# Fitting an antibody to ribosomal protein uL23

A lone tryptophan sits on a strand of uL23, a protein of the bacterial large ribosomal subunit. Together with nearby phenylalanines, leucines and the end of the chain, it forms the site faced by the antibody Fv studied here.

Target sequence: MKLANSAVILWPAFTEKSEKLRSEKNIYVFFVNQKATKKQIEKSVEELFGVKVESVKTVNTHPKLKRKGAHAGYRSRYKKAYVKLVKGEIIQGFEAA

Starting design: VH: QVQLVQSGAEVKKPGSSVKVSCKASGGTSRVYIVSWVRQAPGQGLEYLGWIFPYFDQTKYNEKFKGRVTITADKSTSTAYMELSSLRSEDTAVYYCARLEIIPASPKKLPEYWGQGTMVTVSS VL: DVVMTQSPLSLPVTLGQPASISCRSSQSLLASDGNNLLYWFQQRPGQSPRRLIYKGSILSSGVPDRFSGSGSGTDFTLKISRVEAEDVGVYYCMQYFEFPLTFGQGTKLEIK

Backbone model:
């Protein structure tokens, strides 16, 4: 069963860093479901925005797990995705974010 | 076809607030951006900010120093712009503009404008 | 903020003749994907703005092909090959490269 796009792509990043990646490298940063695969992220971005994706890279957003006795560290429910669009593709409106 | 209808003209006293609505009708997308722009009489256009309702994200022009609040009600397809601590220089026509993202027709990039709402700030 | 400077600010034109409007930005609007992030808008008297051109050169749907946009980086031009009576109004360039979005001062096109 496919995850709905709203269950894969949670929200875009609009920080100064993410804006530079978008404007300089055509890379859009999203927070995505922790369990979403790169293929699911690619497909969801393409379906949601009508663009073509060149590549996807993901990075966990939670801190390195620290072991302290019986307690595990905090675990994030999401991760970051760095989505590079095919040359000439943009998500209009994001440019001004 | 999408149509944007804004709320009617308002006359306000300095120091008060105004809330302008922008209702979309027609075949609307789930993914869209609503921008707010104003035009003082005889002047050019000035950008206030935007809302991305699908993601519940906003961004505001720092010139207004937190006097602008942009919200949306997705169930009624209505966006709102509230400007507080009104001054005489806030007298302007306020426009909403909506950019729809249509996955089936990604190259079209449809953009719609409301009719404008005159806000007059006078003592 | 990115400063957008238009010239001329007033443009009287004889009906049927070409018109040209210049827009210059204080920084390059050329994105890494090769697109120039610049709009051209038309505002007829008493009406809302209407987007004519996006990405500096691409005509919006429903815009007559007598309109064209050119330029790259910091210098952009809107051209009307044959001015018609309905073209009277104010024309704005706007950058969407960097927040906040900023407009040129406007160019008022009038028929002589």
């Amino acid at each position: 069963m496919k995850l709905a796009n709203s269950a894969v792509i949670l929200w875009p990043a609009f920080t100064e860093k993410s804006e530079k990646l978008r404007s300089e490298k055509n890379i859009y940063v999203f927070f995505v479901n922790q369990k979403a695969t790169k293929k699911q992220i690619e497909k969801s971005v393409e379906e949601l925005f009508g663009v073509k994706v060149e590549s996807v890279k993901t990075v966990n957003t939670h801190p390195k797990l620290k072991r302290k006795g019986a307690h595990a560290g905090y675990r994030s429910r999401y991760k970051k995705a760095y989505v590079k669009l095919v040359k000439g593709e943009i998500i209009q409106g994001f440019e001004a974010a | 076809q999408v149509q944007l209808v804004q709320s009617g003209a308002e006359v306000k006293k300095p120091g008060s607030s105004v809330k302008v609505s922008c209702k979309a009708s027609g075949g609307t997308s789930r993914v869209y951006i609503v921008s707010w722009v104003r035009q003082a009489p005889g002047q050019g256009l000035e950008y206030l900010g935007w809302i991305f309702p699908y993601f519940d994200q906003t961004k505001y022009n720092e010139k207004f120093k937190g006097r602008v609040t942009i919200t949306a009600d997705k169930s009624t397809s209505t966006a709102y712009m509230e400007l507080s601590s009104l001054r005489s220089e806030d007298t302007a026509v306020y426009y909403c503009a909506r950019l729809e993202i249509i996955p089936a027709s990604p190259k079209k990039l449809p953009e719609y404008w409301g009719q404008g709402t005159m806000v007059t700030v006078s003592s | 903020d990115v400063v957008m400077t238009q010239s001329p600010l007033s443009l009287p034109v004889t009906l049927g003749q070409p018109a040209s409007i210049s827009c210059r930005s204080s920084q390059s609007l050329l994105a890494s994907d090769g697109n120039n992030l610049l709009y051209w808008f038309q505002q007829r008297p008493g009406q809302s703005p209407r987007r004519l051109i996006y990405k500096g050169s691409i005509l919006s749907s429903g815009v007559p092909d007598r309109f064209s946009g050119s330029g790259s980086g910091t210098d952009f031009t809107l051209k009307i090959s044959r001015v018609e009576a309905e073209d009277v109004g104010v024309y704005y360039c706007m950058q969407y490269f960097e927040f906040p979005l900023t407009f040129g001062q406007g160019t008022k096109l009038e028929i002589k």

Every structure and binding outcome below is computed, and none has been measured. Binder residues carry H: for the heavy chain or L: for the light chain, while target residues have no prefix. Numbering runs sequentially along each chain.

At the start, H:F55 rests against L10, W11, P12 and F49, while H:W50 and H:F52 meet F14. H:V31, H:Y54 and H:I101 gather around L48 and F49, and the light chain reaches E24 and E95. Each mutant is made from, and compared with, the best design so far, called the working design.

## The heavy-chain loops

What does H:P103Q do in CDR-H3?

Prediction: The mutant ranks worse and is set aside. The proline only grazes G50, and the glutamine version cannot be placed reliably on the target. So slight a contact explains little, but proline's rigidity may help shape the loop.

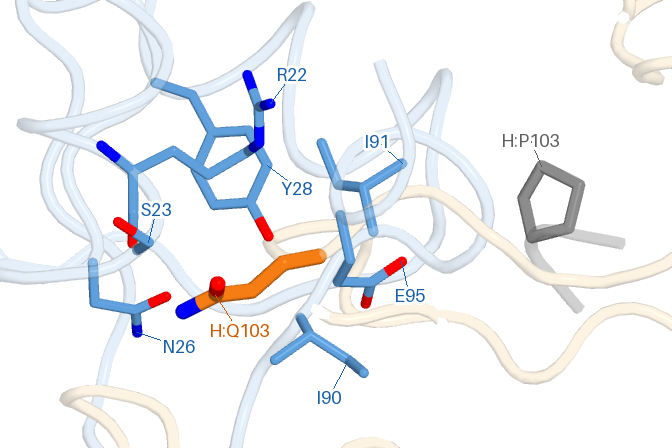
H:P103Q is overlaid on the earlier pose near I90 and I91, with the old side chain gray, the new one orange and target residues blue. Dashes in these pictures mark polar contacts in a single prediction; the text follows the consensus of the predictions, so the two can differ.

How does H:V31I in CDR-H1 fare together with H:I101D in CDR-H3?

Prediction: The pair is predicted to bind far worse. In the working design, H:V31 lies against L48 and F49, and H:I101 also meets F49. The mutant has no dependable pose. Putting a charged aspartate against a phenyl ring is a likely cost, although the larger residue at H:31 could contribute.

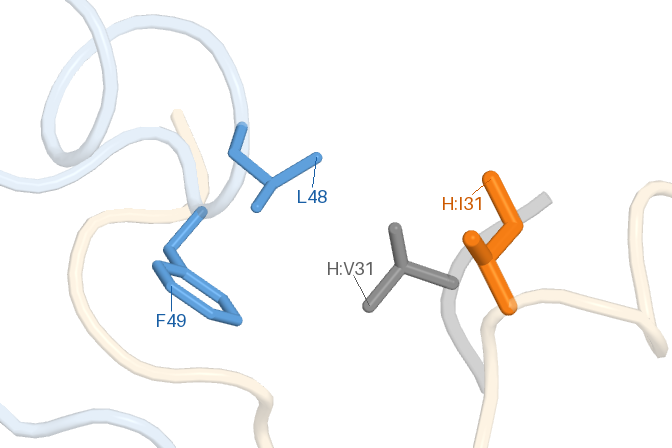
H:V31I is overlaid on the earlier pose beside L48 and F49.

What follows from H:I33H, alone in CDR-H1?

Prediction: The effect is strongly negative. The isoleucine makes only glancing contact with G93, yet with histidine the binder's placement becomes uncertain. A flat, polar ring may be a poor substitute for an aliphatic side chain here.

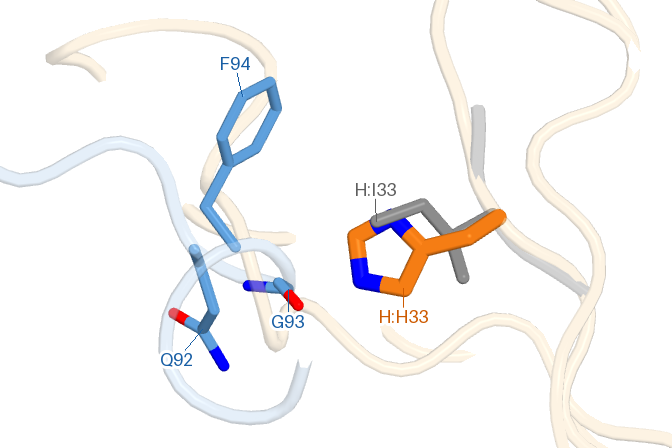
H:I33H is overlaid on the earlier pose near Q92, G93 and F94.

## The target's C-terminal tail and its neighbours

What happens when L:D33M in CDR-L1 joins L:Y96N in CDR-L3?

Prediction: The ranking is essentially unchanged, and neither mutation is kept. Methionine brushes S23, where aspartate has no steady partner. Asparagine exchanges tyrosine's packing on E95 for contact with A96 and hydrogen bonds to the backbone of E95 and A96, possibly an even trade.

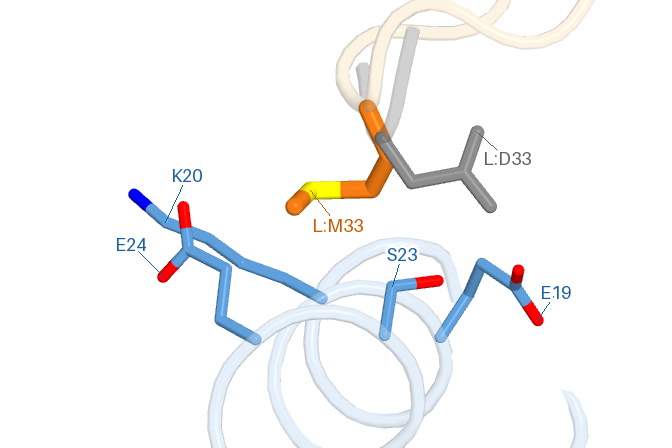
L:D33M is shown in the new pose near S23 and E24.

How does the design respond to H:K59L in CDR-H2 with L:Y39L in CDR-L1?

Prediction: It ranks far worse, so the starting design stays. Neither original residue holds a steady contact with the target, and the mutant yields no trustworthy pose. The contacts do not explain this result.

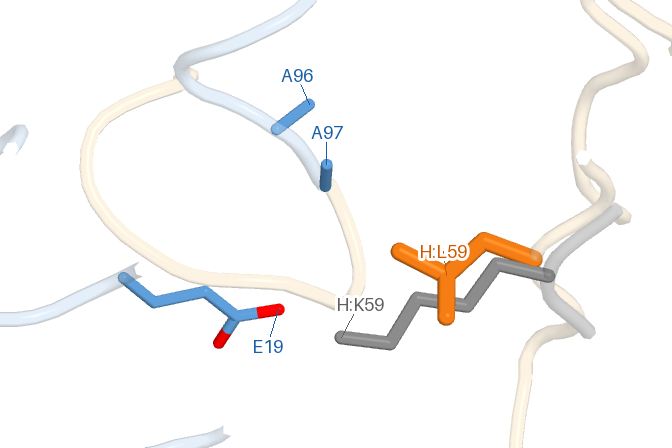
H:K59L is overlaid on the earlier pose near E19, A96 and A97.

What about the single CDR-L3 mutation L:L101H?

Prediction: This mutant is predicted to bind far better and becomes the working design. Leucine scarcely reaches A96, whereas histidine forms a hydrogen bond to its backbone. Nearby, H:I33 gains packing on A97 and L:Y96 on A96. A well-placed polar group seems to anchor the target's tail so that neighbouring side chains can close around it.

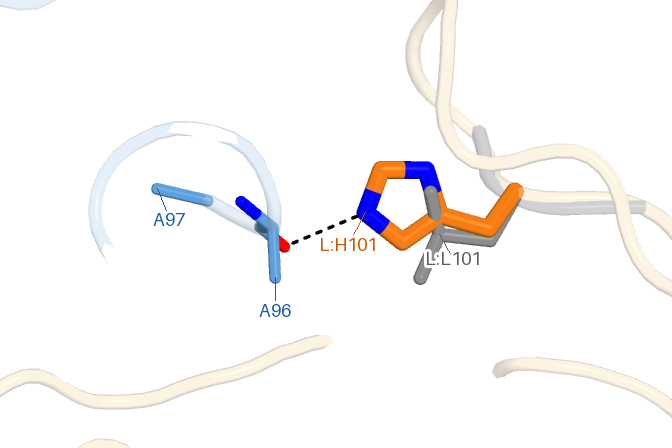
L:L101H is shown in the new pose with A96 and A97.

Where does H:W50D in CDR-H2, paired with H:I101V in CDR-H3, rank?

Prediction: It ranks far worse and is dropped. H:W50 spans F14 and A97, while H:I101 now lies against F49, G93 and F94. The mutant's position on the target is unresolved. Both mutations remove nonpolar surface, and replacing an indole with a small acid is the more drastic change, but their effects cannot be separated.

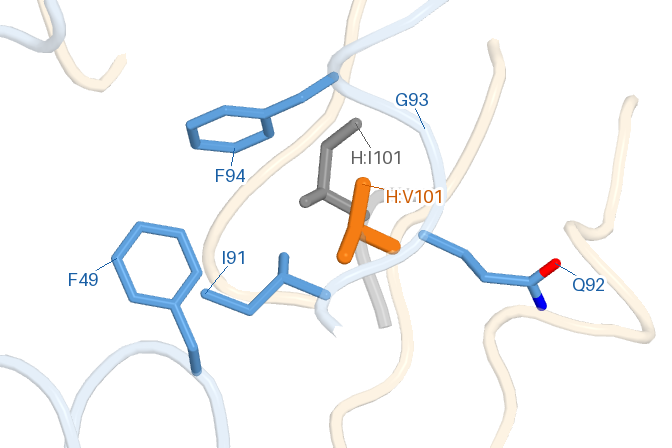
H:I101V is overlaid on the earlier pose among F49, G93 and F94.

What comes of combining H:Q57M in CDR-H2 with L:H101P in CDR-L3?

Prediction: The effect is strongly negative. Methionine keeps the glutamine's packing on W11 and F14 but loses its hydrogen bond to the P12 backbone. Proline gives up the bond to A96, and L:Y96 slips off E95. The likely lesson is that packing alone does not replace bonds to the target's backbone.

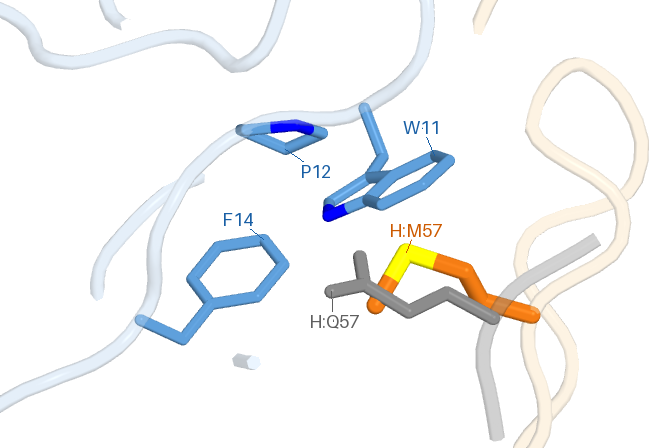
H:Q57M is shown beside W11, P12 and F14.

And if H:Y54W in CDR-H2 comes with L:H101N?

Prediction: Binding is expected to be worse, so L:H101 remains. Tryptophan keeps the tyrosine's contact with L48 and adds S6, but asparagine makes no lasting contact, and L:S32 loses its packing on E24. Asparagine can form hydrogen bonds, so its failure to hold A96 suggests that histidine's reach or geometry matters. The tryptophan's own effect is unknown.

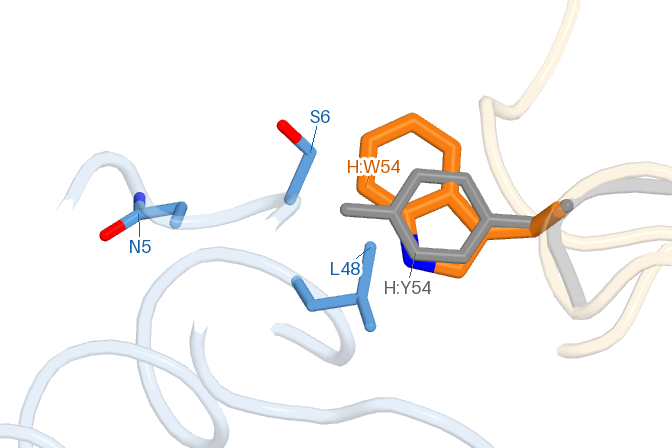
H:Y54W is shown with N5, S6 and L48.

## The rim and the hydrophobic centre

What do H:R30K in CDR-H1 and L:S32G in CDR-L1 do together?

Prediction: The mutant ranks better, and both mutations are carried forward. Lysine lightly touches L48, where arginine has no steady contact. Glycine surrenders serine's hydrogen bond to S23 and most of its contact with E24, but neighbouring L:D33 now bonds to S23, backbone to backbone. The H:A104 backbone also gains a hydrogen bond to Q92. Glycine may let CDR-L1 settle differently, though either mutation could be responsible for the gain.

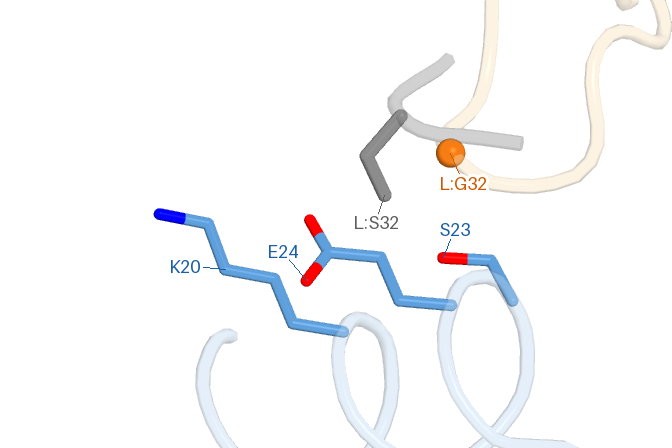
L:S32G is shown near K20, S23 and E24.

How does CDR-H3 take the larger side chains of H:I101W and H:A104R?

Prediction: This version ranks far worse and is discarded. Tryptophan still meets F49, but trades G93 and F94 for I91 and Q92, bonding to the Q92 backbone. Arginine loses alanine's packing and backbone hydrogen bonds with I90 and Q92. H:I102 and H:K107 also lose their bonds to Q92, and H:V31 leaves L48. The added bulk appears to disturb the loop's close fit along the target.

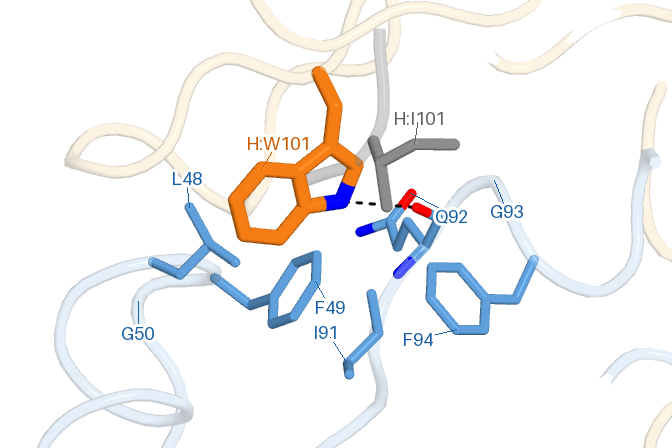
H:I101W is shown among F49, I91, Q92, G93 and F94.

What is the effect of H:I33L in CDR-H1 with H:F52I in CDR-H2?

Prediction: It is positive, and both enter the working design. Leucine retains the contact with A97 and adds A96. At H:52, isoleucine keeps F14 but gives up F94, while H:F55 gains packing on F49 and H:Q57 on P12. Reshaping these side chains while keeping them nonpolar may let their neighbours sit closer, although neither mutation is tested alone.

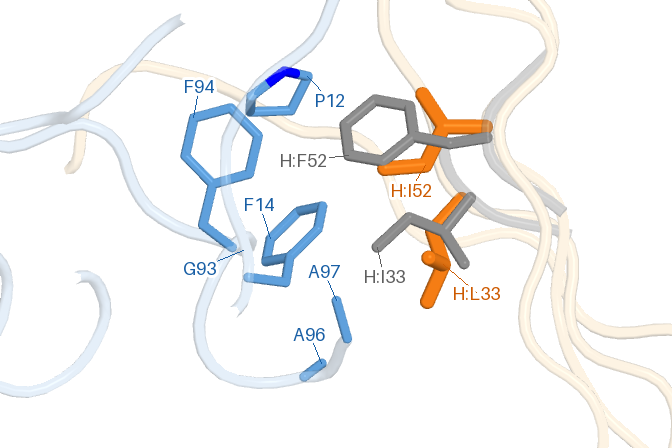
H:I33L and H:F52I are shown with P12, F14, F94, A96 and A97.

How do H:F55I in CDR-H2 and H:I102Y in CDR-H3 compare with that design?

Prediction: The mutant is predicted to bind far worse. H:F55 nestles among I9, L10, W11, P12, L48 and F49, and H:I102 pairs its backbone with that of Q92. No reliable pose emerges after the change. Isoleucine may fill the ring's space poorly, and tyrosine may also unsettle CDR-H3.

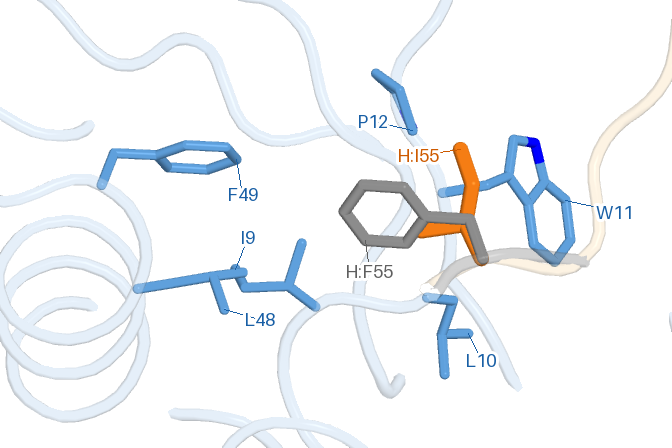
H:F55I is overlaid on the earlier pose among I9, L10, W11, P12, L48 and F49.

What if H:E100R and H:P103R bring positive charge into CDR-H3?

Prediction: The pair ranks worse and is not kept. Both original residues only skim the target. H:R100 forms a salt bridge with E95 and bonds to the backbone of G93 and E95, while H:R103 makes a backbone bond with Q92. H:I102 gains packing too, but H:L33 loses A96, H:F55 loses F49 and H:Q57 loses its packing on P12. New polar contacts apparently fail to repay the poorer fit elsewhere, or the loss of proline's stiffness.

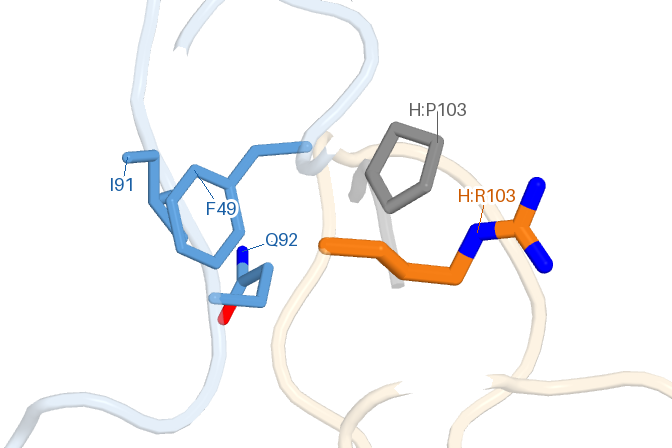
H:P103R is shown in the new pose near F49, I91 and Q92.

What results from H:I52Q and H:F55L, both in CDR-H2?

Prediction: The effect is strongly negative, and the working design stands. H:I52 normally covers F14 and H:F55 fills the patch around W11, but the mutant cannot be positioned with confidence. Glutamine brings polarity to an oily surface, and leucine lacks phenylalanine's broad face. Either could account for the drop.

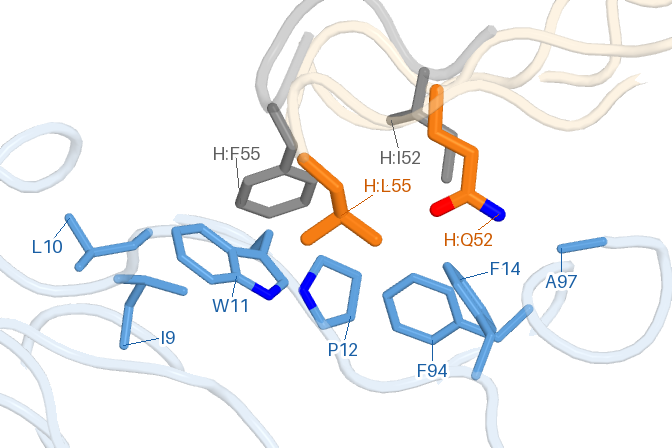
H:I52Q and H:F55L are overlaid on the earlier pose near W11, P12 and F14.

## The stretch from Q92 to A96

How does the framework mutation L:Y54H fare with L:Y96W in CDR-L3?

Prediction: It ranks far worse, and both are left behind. Histidine loses a faint contact with Q92, while tryptophan meets E95 and A96 just as tyrosine does. Farther off, H:L33 loses A96, H:K107 its bond to Q92 and H:L109 its packing on G93. The local contacts explain little, so the harm may pass indirectly to the heavy-chain loops.

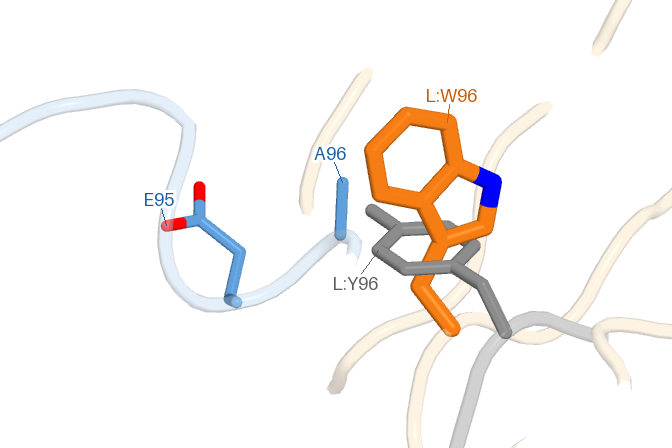
L:Y96W is shown beside E95 and A96.

What happens when H:K107G removes a side chain from CDR-H3?

Prediction: The effect is about neutral, and lysine stays. Its backbone hydrogen bond to Q92 disappears in the mutant, but the H:K108 backbone supplies one instead. H:P103 gains packing on F49 and V51 as H:L109 loses G93. The loop seems able to compensate here.

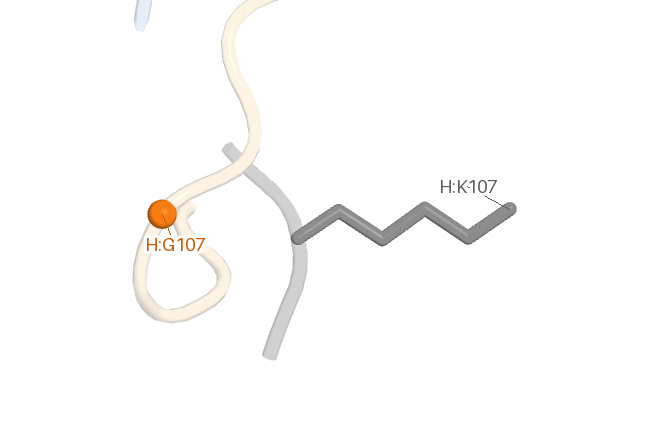
H:K107G is shown in the new pose, with no target residue close enough to be drawn.

## The whole interface

The best design overall carries H:R30K, H:I33L, H:F52I, L:S32G and L:L101H. It ranks far better than the start, and its interface is modelled with confidence.

Final design: VH: QVQLVQSGAEVKKPGSSVKVSCKASGGTSKVYLVSWVRQAPGQGLEYLGWIIPYFDQTKYNEKFKGRVTITADKSTSTAYMELSSLRSEDTAVYYCARLEIIPASPKKLPEYWGQGTMVTVSS VL: DVVMTQSPLSLPVTLGQPASISCRSSQSLLAGDGNNLLYWFQQRPGQSPRRLIYKGSILSSGVPDRFSGSGSGTDFTLKISRVEAEDVGVYYCMQYFEFPHTFGQGTKLEIK

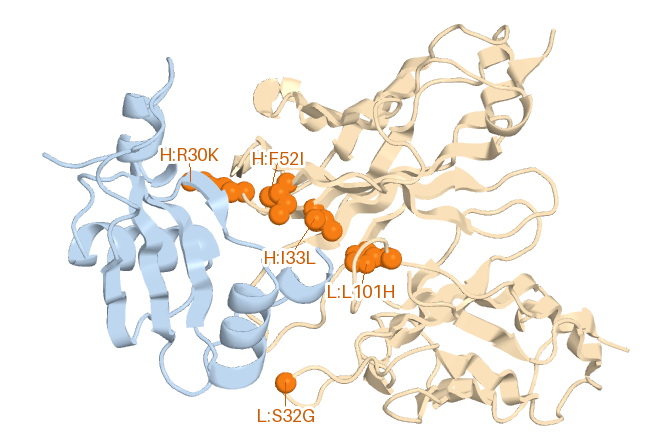
The final complex shows the target in pale blue and the binder in pale orange, with side chains that differ from the start as orange spheres.

The predictions favor a closely fitted nonpolar centre: phenylalanine at H:55 between the W11 strand and the helix bearing L48 and F49, tryptophan at H:50 and isoleucine at H:52 over F14, and aliphatic residues at H:31, H:33 and H:101. Most of these preferences rest on paired mutations, so their individual weights are uncertain.

Around that centre, they favor hydrogen bonds to the target's backbone. Histidine at L:101, reaching A96, has the clearest support. Glutamine at H:57 holds P12, and the backbones of H:I102, H:A104 and L:D33 pair with Q92, I90 and S23, respectively. Small residues at H:104 and L:32 and proline at H:103 appear to suit that close approach.

The changes to avoid, by these predictions, are polar or charged residues in the nonpolar centre, smaller side chains at H:55, added bulk where CDR-H3 lies along the target, and new contacts that come at the expense of the existing fit.